The target was the TNase-like domain of ribonuclease TUDOR 1 from Arabidopsis thaliana.

Target sequence: QWLKGRVKAVTSGDCLVITALSHNRAGPPPEKTITFSSLMAPKMARRGGIDEPFAWESKEFLRKLCIGKEVAFKVDYKVEAIAGREFGSVFLGNENLAKLVVKTGWAKVREPGQQNQDKVSPYIKELLQLEELAKQEGYGRWSK

Starting antibody Fv, with heavy (HC) and light (LC) chains each numbered sequentially: VH: QVQLQESGPGLVKPSQTLSLTCSFSGFSISRSLLSYGWIRQPSGKGLEWLAYIEYKGSAYYNPSLKSRLTISKDTSKNQVSLKITSVTAADTAVYFCARVIFEAFNYWGQGTLVTVSS VL: DIQMTQSTSSLSASVGDRVTITCRASQRLTLGLAWYQQKPGKAVKLLIYYVFVLHSGVPSRFSGSGSGTDYTLTISSLQQEDFATYFCQQHGSLPYTFGQGTKLEIK

Here is the predicted structure of the unmutated complex.
């Protein structure tokens, strides 16, 4: 169930476009867009809007961390209400990228409601602990 | 504001045990995913990591000194301690305590000089 | 053990200069590389961890880069308060090890 790919683009502090490492067909390799499970980075503005505070910094952190690099990833769940958007876990070597993003202060952790307990990162308990530490230390978006 | 202060004997005779204490203020060592460690710097030389202890109590030691080192913590006093047995002149150094976050040392004490001399 | 080597022990520069300090690991690192600043009579200060992540409160003129075995700390426009000794450290595996230091002196 774990797949490998190369990070082609970073669209926000919690969202990657990952391409297949190789393919035998003409045209560009297949792509998959993955949002980190249970994370909420500051939002990049859509057309006509204003970025949330720290949106650029959060996106830039993730880009510097992983752009062009090989990753292992797994889809954890889909959300049909937003066009079947895929949420997943992504590793650079042994480093869980969601954990790195949270502990450096560049995303919040989103806990599921009681009705959606299966739509959660398998790492949620550790992610919550890392978020609290980042808040205490004033890292990233928690800076003053 | 997190502050760390080393306290130690200043002068220790060869073969004795060196005992060091790090006192923390502005932060409780019982309430986080942080670790606490010791680094030393002999005069005119580089830094040498000695040990760290995780908030849950697991201790890790530099293998080059492992049999001589004991790190411990006392959460009621908000202190971390290091003992080095059977000291020699080679143990003369400035000793630093530091807080460890994500395997890096983000806050250090000012250091305390320990001289091993007869 | 991973040996960290800072081949330059001393470097002279003037206020306003762009300064680059290098560090080499004896084995490939992934992300476990940090930089520290040491001044006499003051606590050692963490500047950068995970190769490029600026620690809280560190001025943006400091940056880190590198991969594999070769890493750099860059000060984009040197300030009076930046004259100090700089150490790299690998924090990817135990035992943690430090470079020998590079002293940055006034020209």
């Amino acid at each position: 169930q774990w797949l490998k790919g190369r990070v082609k683009a970073v669209t926000s502090g919690d969202c990657l476009v990952i391409t297949a490492l190789s393919h035998n067909r003409a045209g560009p390799p297949p792509e998959k867009t993955i949002t980190f499970s249970s994370l909420m980075a500051p939002k990049m503005a859509r057309r006509g809007g204003i970025d949330e505070p720290f949106a650029w910094e959060s996106k830039e952190f993730l880009r510097k961390l992983c752009i062009g690099k090989e990753v292992a990833f797994k889809v954890d769940y889909k959300v049909e209400a937003i066009a079947g958007r895929e949420f997943g876990s992504v590793f650079l070597g042994n480093e869980n990228l969601a954990k790195l993003v949270v502990k450096t202060g560049w995303a919040k952790v989103r806990e599921p409601g009681q009705q959606n307990q299966d739509k959660v990162s398998p790492y949620i308990k550790e992610l919550l602990q890392l978020e609290e530490l980042a808040k205490q230390e004033g890292y990233g978006r928690w800076s003053k | 504001q997190v502050q760390l202060q080393e306290s130690g004997p200043g002068l220790v005779k060869p073969s004795q045990t060196l005992s060091l204490t790090c006192s923390f203020s502005g932060f409780s060592i019982s309430r986080s995913l942080l670790s606490y460690g010791w680094i030393r710097q002999p005069s005119g030389k580089g830094l040498e990591w000695l040990a760290y202890i995780e908030y849950k109590g697991s201790a890790y030691y530099n293998p080059s000194l492992k049999s001589r080192l004991t790190i411990s913590k006392d959460t009621s006093k908000n202190q971390v301690s290091l003992k080095i047995t059977s000291v020699t002149a080679a143990d003369t150094a400035v000793y630093f305590c530091a807080r460890v976050i994500f395997e890096a040392f983000n806050y250090w004490g000012q250091g305390t000089l320990v001289t091993v001399s007869s | 053990d991973i040996q960290m080597t800072q081949s330059t022990s001393s470097l002279s520069a003037s206020v306003g200069d762009r300064v680059t300090i290098t560090c080499r690991a004896s084995q490939r690192l992934t992300l476990g590389l940090a930089w520290y600043q040491q001044k006499p009579g003051k606590a050692v200060k963490l500047l950068i961890y995970y190769v490029f992540v600026l620690h809280s409160g560190v001025p943006s003129r400091f940056s880190g880069s590198g991969s594999g075995t070769d890493y750099t700390l860059t000060i984009s426009s040197l300030q009076q308060e930046d004259f100090a000794t700089y150490f790299c450290q690998q924090h990817g595996s135990l035992p943690y090890t430090f470079g020998q230091g590079t002293k940055l002196e006034i020209k």

All complexes described here were modelled, so both contacts and binding outcomes are predictions, not measurements.

## Mutant 1

With HC S32P and E103N, computed binding stayed about level with the parent, the starting design. HC Ser32 had only grazed target Gln136, and proline made no lasting contact. Neither glutamate nor asparagine at HC 103 engaged the target, so there was probably little to lose. HC Arg31 picked up a hydrogen bond to target Gln136 and a salt bridge to Glu137 without net benefit, and the parent was kept.

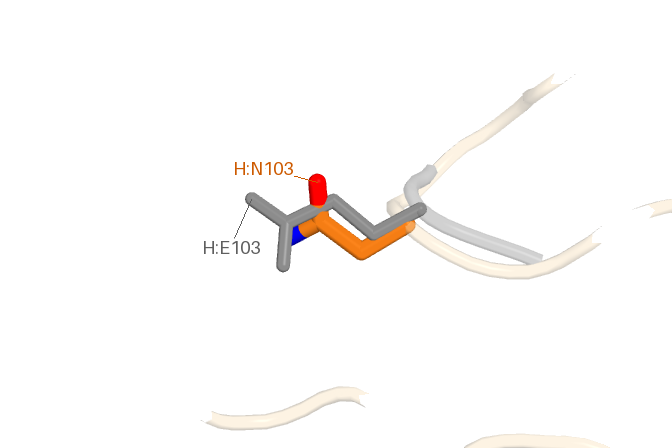
HC E103N, with the old side chain in gray and the new in orange; target residues, blue in other close-ups, are too distant to appear. The close-ups each come from a single predicted structure, whose polar contacts are dashed; some don't hold up in repeat predictions, and the text doesn't count them.

## Mutant 2

HC S32Y, L33T and Y107R left predicted affinity essentially unchanged and were not kept. The larger HC Tyr32 lay against target Glu132, Leu133 and Gln136, hydrogen-bonding to the last. HC Thr33 replaced leucine's packing on target Gln129 with a hydrogen bond, and HC Arg107 paired with target Glu137. Losses elsewhere may have offset these gains, as HC Ile101 left target Tyr139 and HC Phe102 left target Leu133.

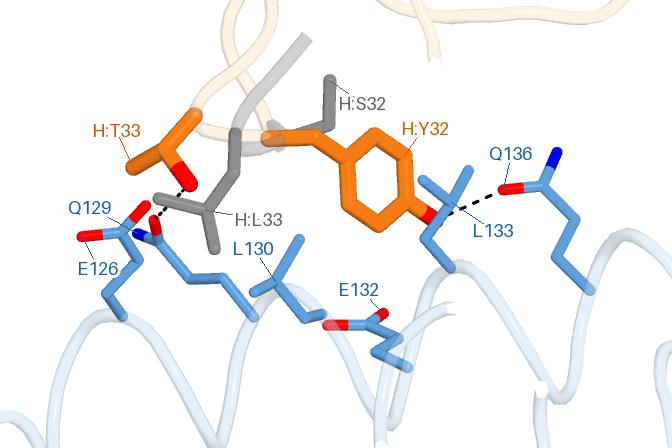
HC L33T and S32Y near target Glu126, Gln129, Glu132, Leu133 and Gln136, with the old binder overlaid on the new pose.

## Mutant 3

The mutant combining HC L33M with LC Y49T and F52L scored about the same as the parent, which was retained. Methionine kept the contact with target Gln129 and also reached Leu130, while LC Thr49 gave up only marginal contacts. LC Leu52 held on to target Lys64 and Leu65 but lost Phe61, suggesting that a smaller hydrophobic residue could do much of the ring's job.

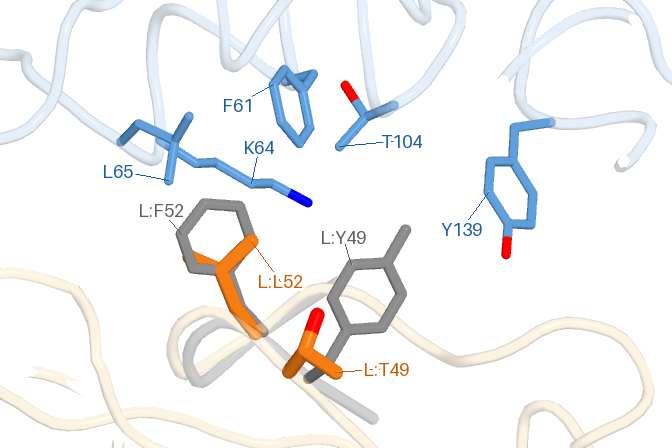
LC F52L and Y49T with target Phe61, Lys64, Leu65, Thr104 and Tyr139.

## Mutant 4

Predicted affinity fell sharply with HC L33Y, HC L34K and LC H55F. In the parent, HC Leu33 rested on target Gln129, HC Leu34 on target Leu133, and LC His55 hydrogen-bonded to target Tyr139. The mutant could not be placed reliably, so its contacts were unknown. A charged lysine facing a leucine was one plausible cost, though no substitution was tested alone.

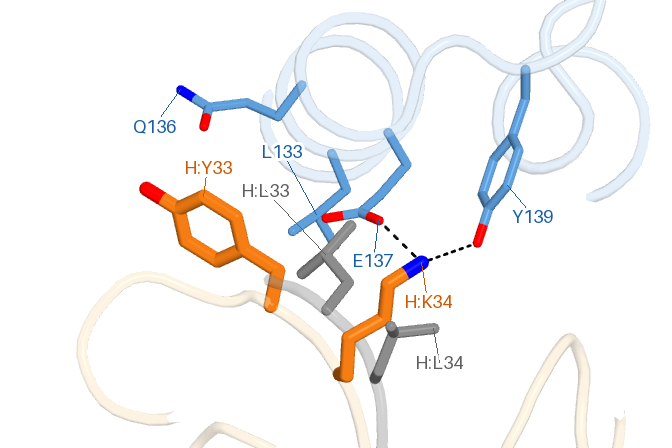
HC L33Y and L34K near target Leu133, Gln136, Glu137 and Tyr139, with the old binder superimposed on the new pose.

## Mutant 5

HC R99Q and I101F, together with LC L31Y, scored far below the parent. Neutral glutamine removed the salt bridge from HC Arg99 to target Glu137. HC Ile101 had spanned target Leu133, Glu137 and Tyr139, whereas phenylalanine met only Tyr139. LC Tyr31 extended its packing to target Leu92 and Leu100 and hydrogen-bonded to Glu95, but this apparently could not make up for the losses in CDR-H3.

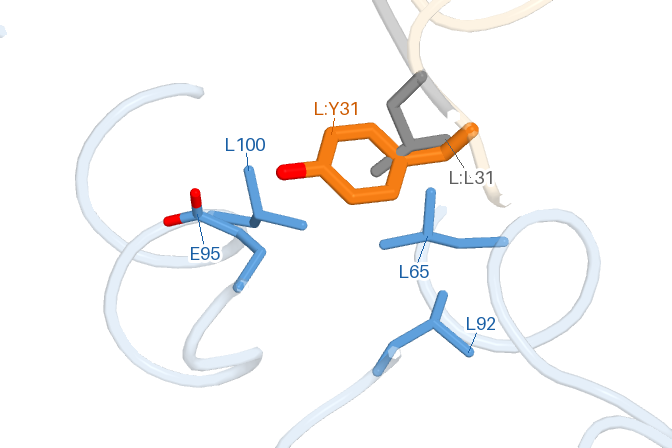
LC L31Y among target Leu65, Leu92, Glu95 and Leu100.

## Mutant 6

Computed binding went down steeply with HC N106W and LC H55I. HC Asn106 had sat at the fringe of target Glu137 and Tyr139, and LC His55 had packed against and hydrogen-bonded to that same tyrosine. No dependable pose emerged. Isoleucine's side chain cannot form the hydrogen bond, and the bulky tryptophan may have crowded the site.

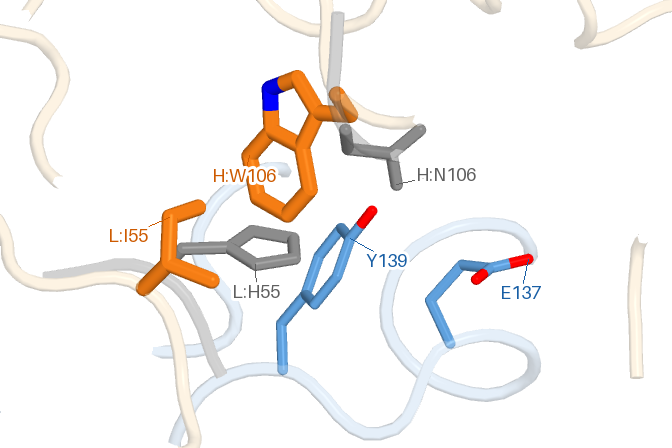
HC N106W and LC H55I beside target Glu137 and Tyr139.

## Mutant 7

HC F102Q with LC L31R and V53K caused a large fall in predicted affinity. Each replaced a hydrophobic contact residue with a polar or charged one. HC Phe102 had covered target Lys103, Leu133 and Tyr139, LC Leu31 had met target Leu65 and Glu95, and LC Val53 had touched target Phe61. The mutant's binding mode was uncertain, leaving lost nonpolar packing as a likely but unconfirmed cause.

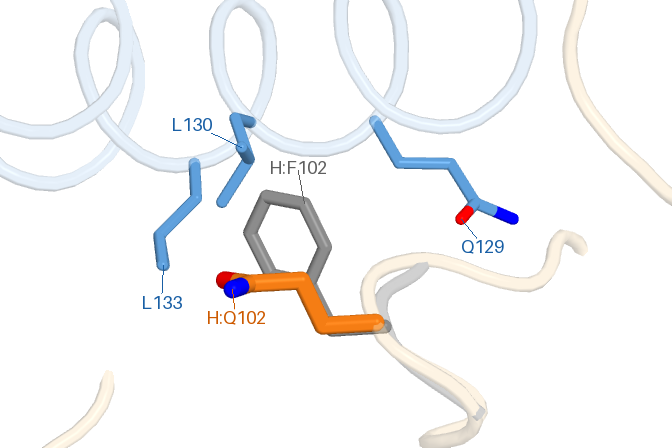
HC F102Q near target Gln129, Leu130 and Leu133, with the old binder laid over the new pose.

## Mutant 8

The mutant carrying LC L31K, Y50V and S56K scored far below the parent. LC Lys31 traded leucine's packing for a backbone hydrogen bond with target Glu95. LC Val50 still touched target Lys103, but lacked tyrosine's hydrogen bond to it and no longer reached Leu100. LC Lys56 lost serine's contact with target Tyr139. Packing on target Phe61 and Lys64 also thinned, suggesting that the light chain had loosened across this patch.

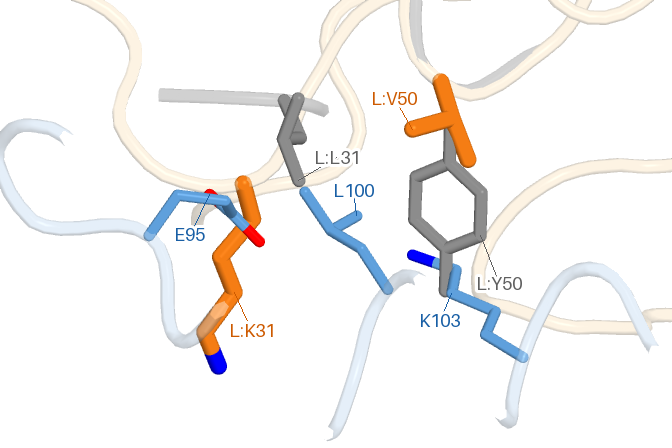
LC L31K and Y50V near target Glu95, Leu100 and Lys103, with the old binder overlaid on the new pose.

## Mutant 9

Predicted affinity held about steady with HC L33G, LC V51I and LC H55Y, and the parent stayed. Glycine gave up the packing on target Gln129, and LC 51 had no stable contact before or after. LC Tyr55 lay against target Tyr139 without histidine's hydrogen bond, so that bond seemed dispensable here, although new polar contacts from HC Arg31 may have compensated.

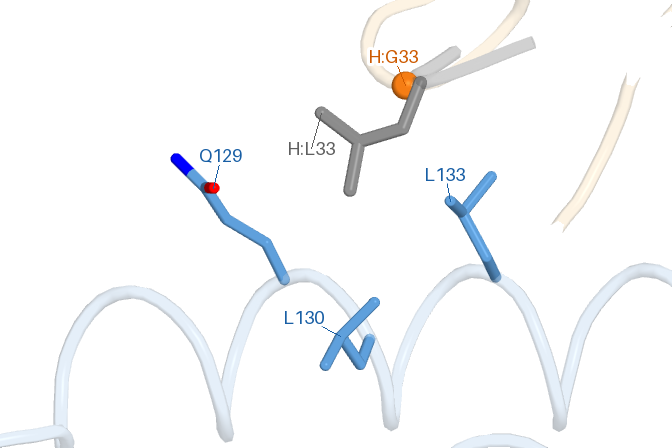
HC L33G beside target Gln129, Leu130 and Leu133.

## Mutant 10

HC L33G and LC V51I, this time with LC H55F, scored level with the parent and were not adopted. HC Gly33 merely brushed target Leu133, LC Ile51 stayed out of contact, and LC Phe55 preserved the packing on target Tyr139. Tolerance of H55F here pointed toward the heavy-chain substitutions as the trouble in mutant 4.

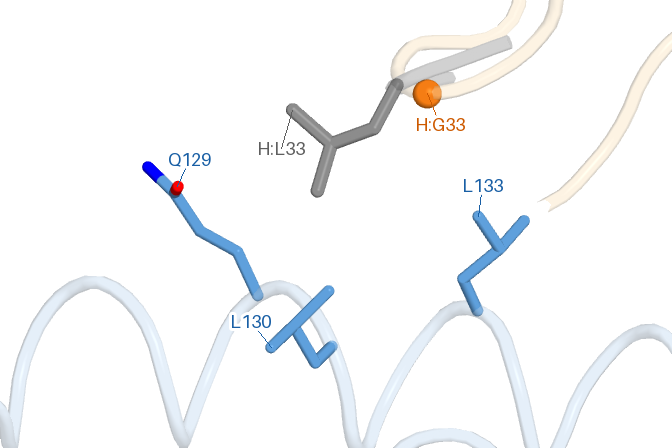
HC L33G in this mutant, with target Gln129, Leu130 and Leu133.

## Mutant 11

With HC I101V, HC F102E and LC Y49T, computed binding went far down. The parent's HC Ile101 and Phe102 had both pressed on target Leu133 and Tyr139, while the mutant gave no trustworthy pose. Since Y49T had been tolerated in mutant 3, the CDR-H3 pair was the likelier cause. It removed hydrophobic bulk and introduced a carboxylate where an aromatic ring had packed.

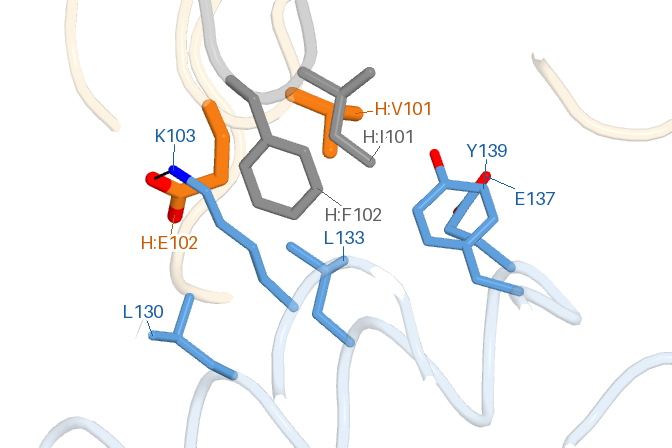
HC F102E and I101V with target Lys103, Leu130, Leu133, Glu137 and Tyr139.

## Mutant 12

Predicted affinity fell with HC I101L and N106D. HC Leu101 kept target Tyr139 and gained Lys103, but lost Leu133 and Glu137. HC Asp106, like the asparagine before it, made only glancing contact. HC Phe102 also shifted off target Leu133, and LC Tyr50 lost its hydrogen bond to target Lys103. Either the altered branching or the new charge may have repositioned the loop.

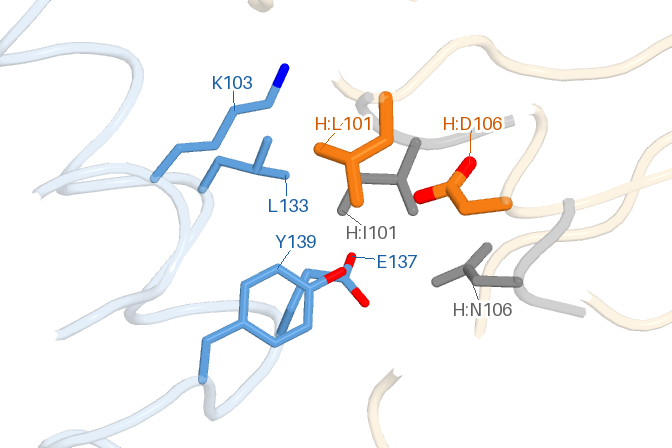
HC I101L and N106D with target Lys103, Leu133, Glu137 and Tyr139.

## Mutant 13

HC R31T with LC L29I and L31V produced a large rise in predicted affinity, and this mutant became the parent. LC Val31 retained target Leu65 and Glu95 and added Leu100, while LC Tyr50 gained target Thr104. HC Thr31 lightly touched target Leu133 and Gln136, where arginine had made no stable contact, and LC 29 remained off the interface. Compact valine may have fitted the leucine-rich patch better, but these modest changes did not fully explain the gain or single out a substitution.

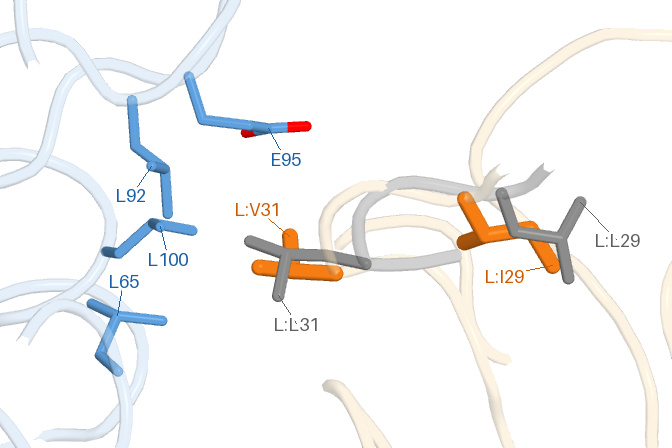
LC L31V and L29I with target Leu65, Leu92, Glu95 and Leu100.

## Mutant 14

Adding HC I101R, LC F52D and LC H55Y gave a mutant that scored far below the new parent. HC Ile101 had contacted target Leu133, Glu137 and Tyr139, and LC Phe52 had covered target Phe61, Lys64 and Leu65. The new complex was too uncertain to interpret. As H55Y had been tolerated in mutant 9, charge at these hydrophobic positions was the more probable cause.

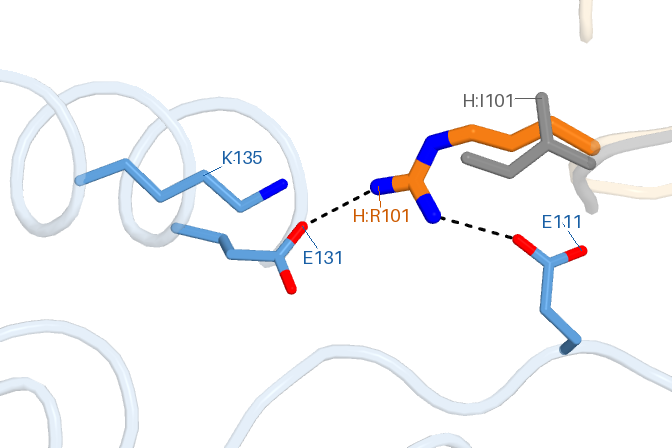
HC I101R near target Glu111, Glu131 and Lys135, with the old binder superimposed on the new pose.

## Mutant 15

Computed binding went up slightly with HC L33G and LC V51I, and both were carried forward. In this parent HC Leu33 had lain against target Gln129, Leu130 and Leu133, whereas glycine only skimmed Leu133. LC 51 again made no lasting contact. The contacts did not account for the small gain, which might have reflected a change in loop shape.

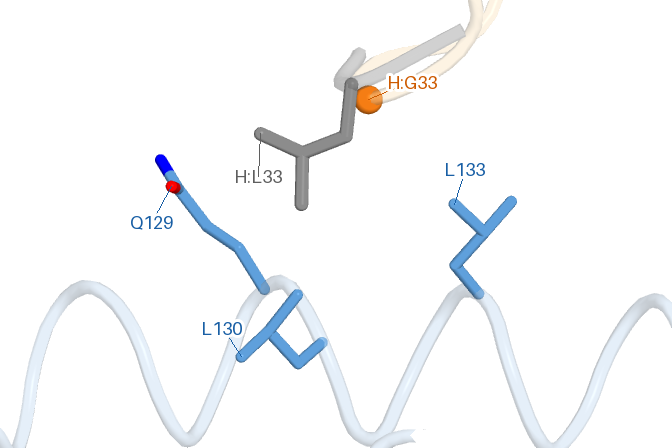
HC L33G next to target Gln129, Leu130 and Leu133.

## Mutant 16

HC S32P, V100I and E103N made no appreciable difference to predicted affinity and were dropped. HC 32 stayed at the margin of the interface and HC 100 outside it. Asparagine removed a salt bridge that HC Glu103 made with target Lys103 in this parent, and HC Asn106 lost a hydrogen bond to target Tyr139. Neither polar contact appeared essential.

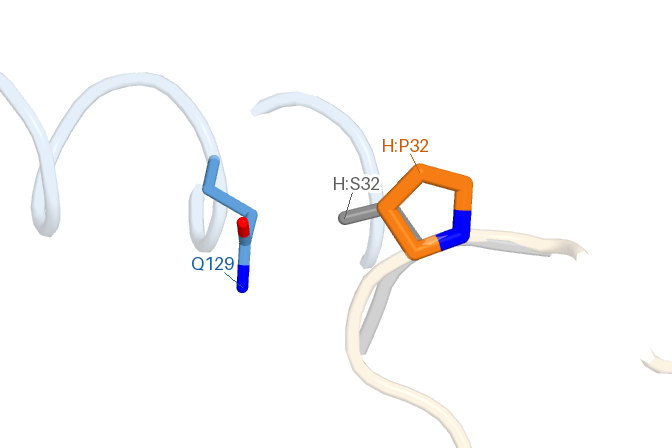
HC S32P beside target Gln129.

## Mutant 17

The mutant with HC K56N, HC A59E and LC H91G scored above the parent and replaced it. None of these positions made a stable target contact before or after, so the effect was presumably indirect. HC Ser32 gained target Gln129, HC Ile101 exchanged target Glu137 for Lys103, and HC Phe102 left target Leu130 and Leu133 while gaining Thr104. The loops may have settled differently, but the responsible substitution could not be identified.

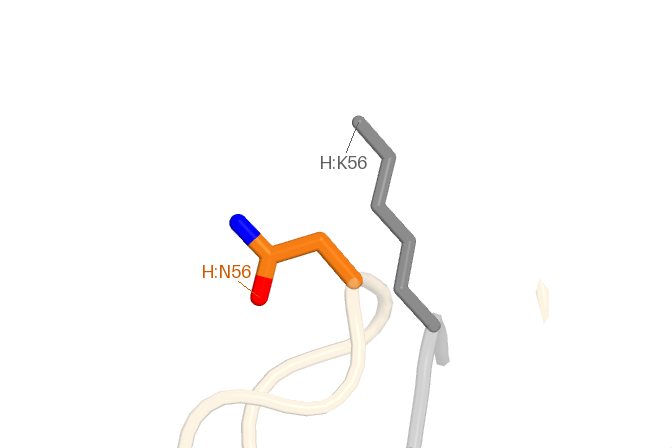
HC K56N, with no target residue near enough to be shown.

## Mutant 18

Computed binding was about the same after HC E59T, HC N106D and LC I29L, so the parent stood. HC 59 and LC 29 remained out of contact, and HC Asp106 lost asparagine's hydrogen bond to target Tyr139. Tolerance of N106D hinted that I101L had been the costlier substitution in mutant 12, although the parents differed.

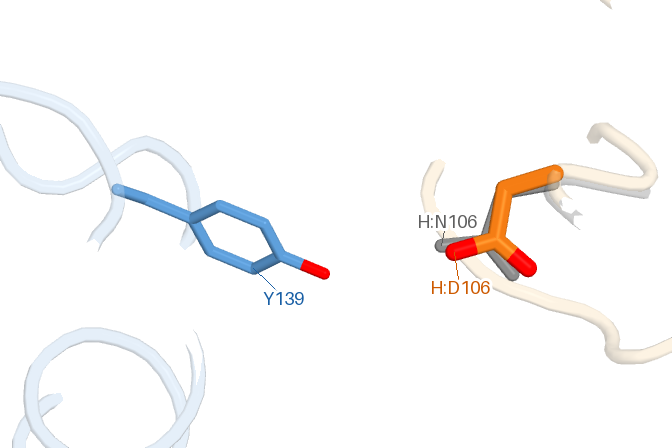
HC N106D beside target Tyr139.

## Final design

Mutant 17 was the best design overall, with predicted affinity far above the start and a confidently modelled interface. It carried HC R31T, L33G, K56N and A59E, and LC L29I, L31V, V51I and H91G.

Final sequence: VH: QVQLQESGPGLVKPSQTLSLTCSFSGFSISTSGLSYGWIRQPSGKGLEWLAYIEYNGSEYYNPSLKSRLTISKDTSKNQVSLKITSVTAADTAVYFCARVIFEAFNYWGQGTLVTVSS VL: DIQMTQSTSSLSASVGDRVTITCRASQRITVGLAWYQQKPGKAVKLLIYYIFVLHSGVPSRFSGSGSGTDYTLTISSLQQEDFATYFCQQGGSLPYTFGQGTKLEIK

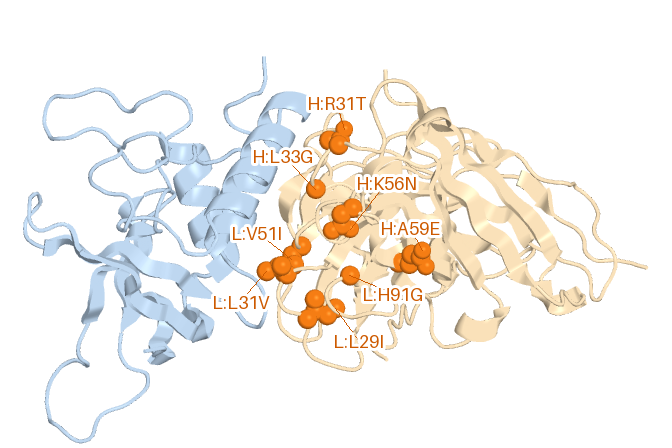
The whole final complex, with the target in pale blue, the binder in pale orange and side chains that differ from the start as orange spheres.

## What the predictions favored

The predictions favored hydrophobic packing from both chains. In the light chain, compact Val31 met target Leu65 and Glu95. LC Tyr50, Phe52 and Val53 together covered target Phe61, Lys64, Leu65, Leu100 and Thr104, with leucine tolerated at LC 52. In the heavy chain, branched Ile101 and aromatic Phe102 lay on target Lys103 and Tyr139, HC Leu34 and Ile101 met target Leu133, and HC Arg99 supplied a positive partner for target Glu137.

Every mutant that altered HC 101 or 102 scored below its parent, as did every one that put a charge at HC 34 or LC 31, 52 or 53. Those substitutions looked best avoided, along with loss of HC Arg99 or LC Tyr50 and tryptophan at HC 106, though all were tested only in combination. HC 32, 33 and 103 were more forgiving, and LC 55 could accept other aromatic rings. Extra polar contacts around target Gln136 and Glu137 brought no net predicted gain. Computed binding went up when the hydrophobic interface was preserved and residues within or around it, often smaller ones, apparently adjusted the fit.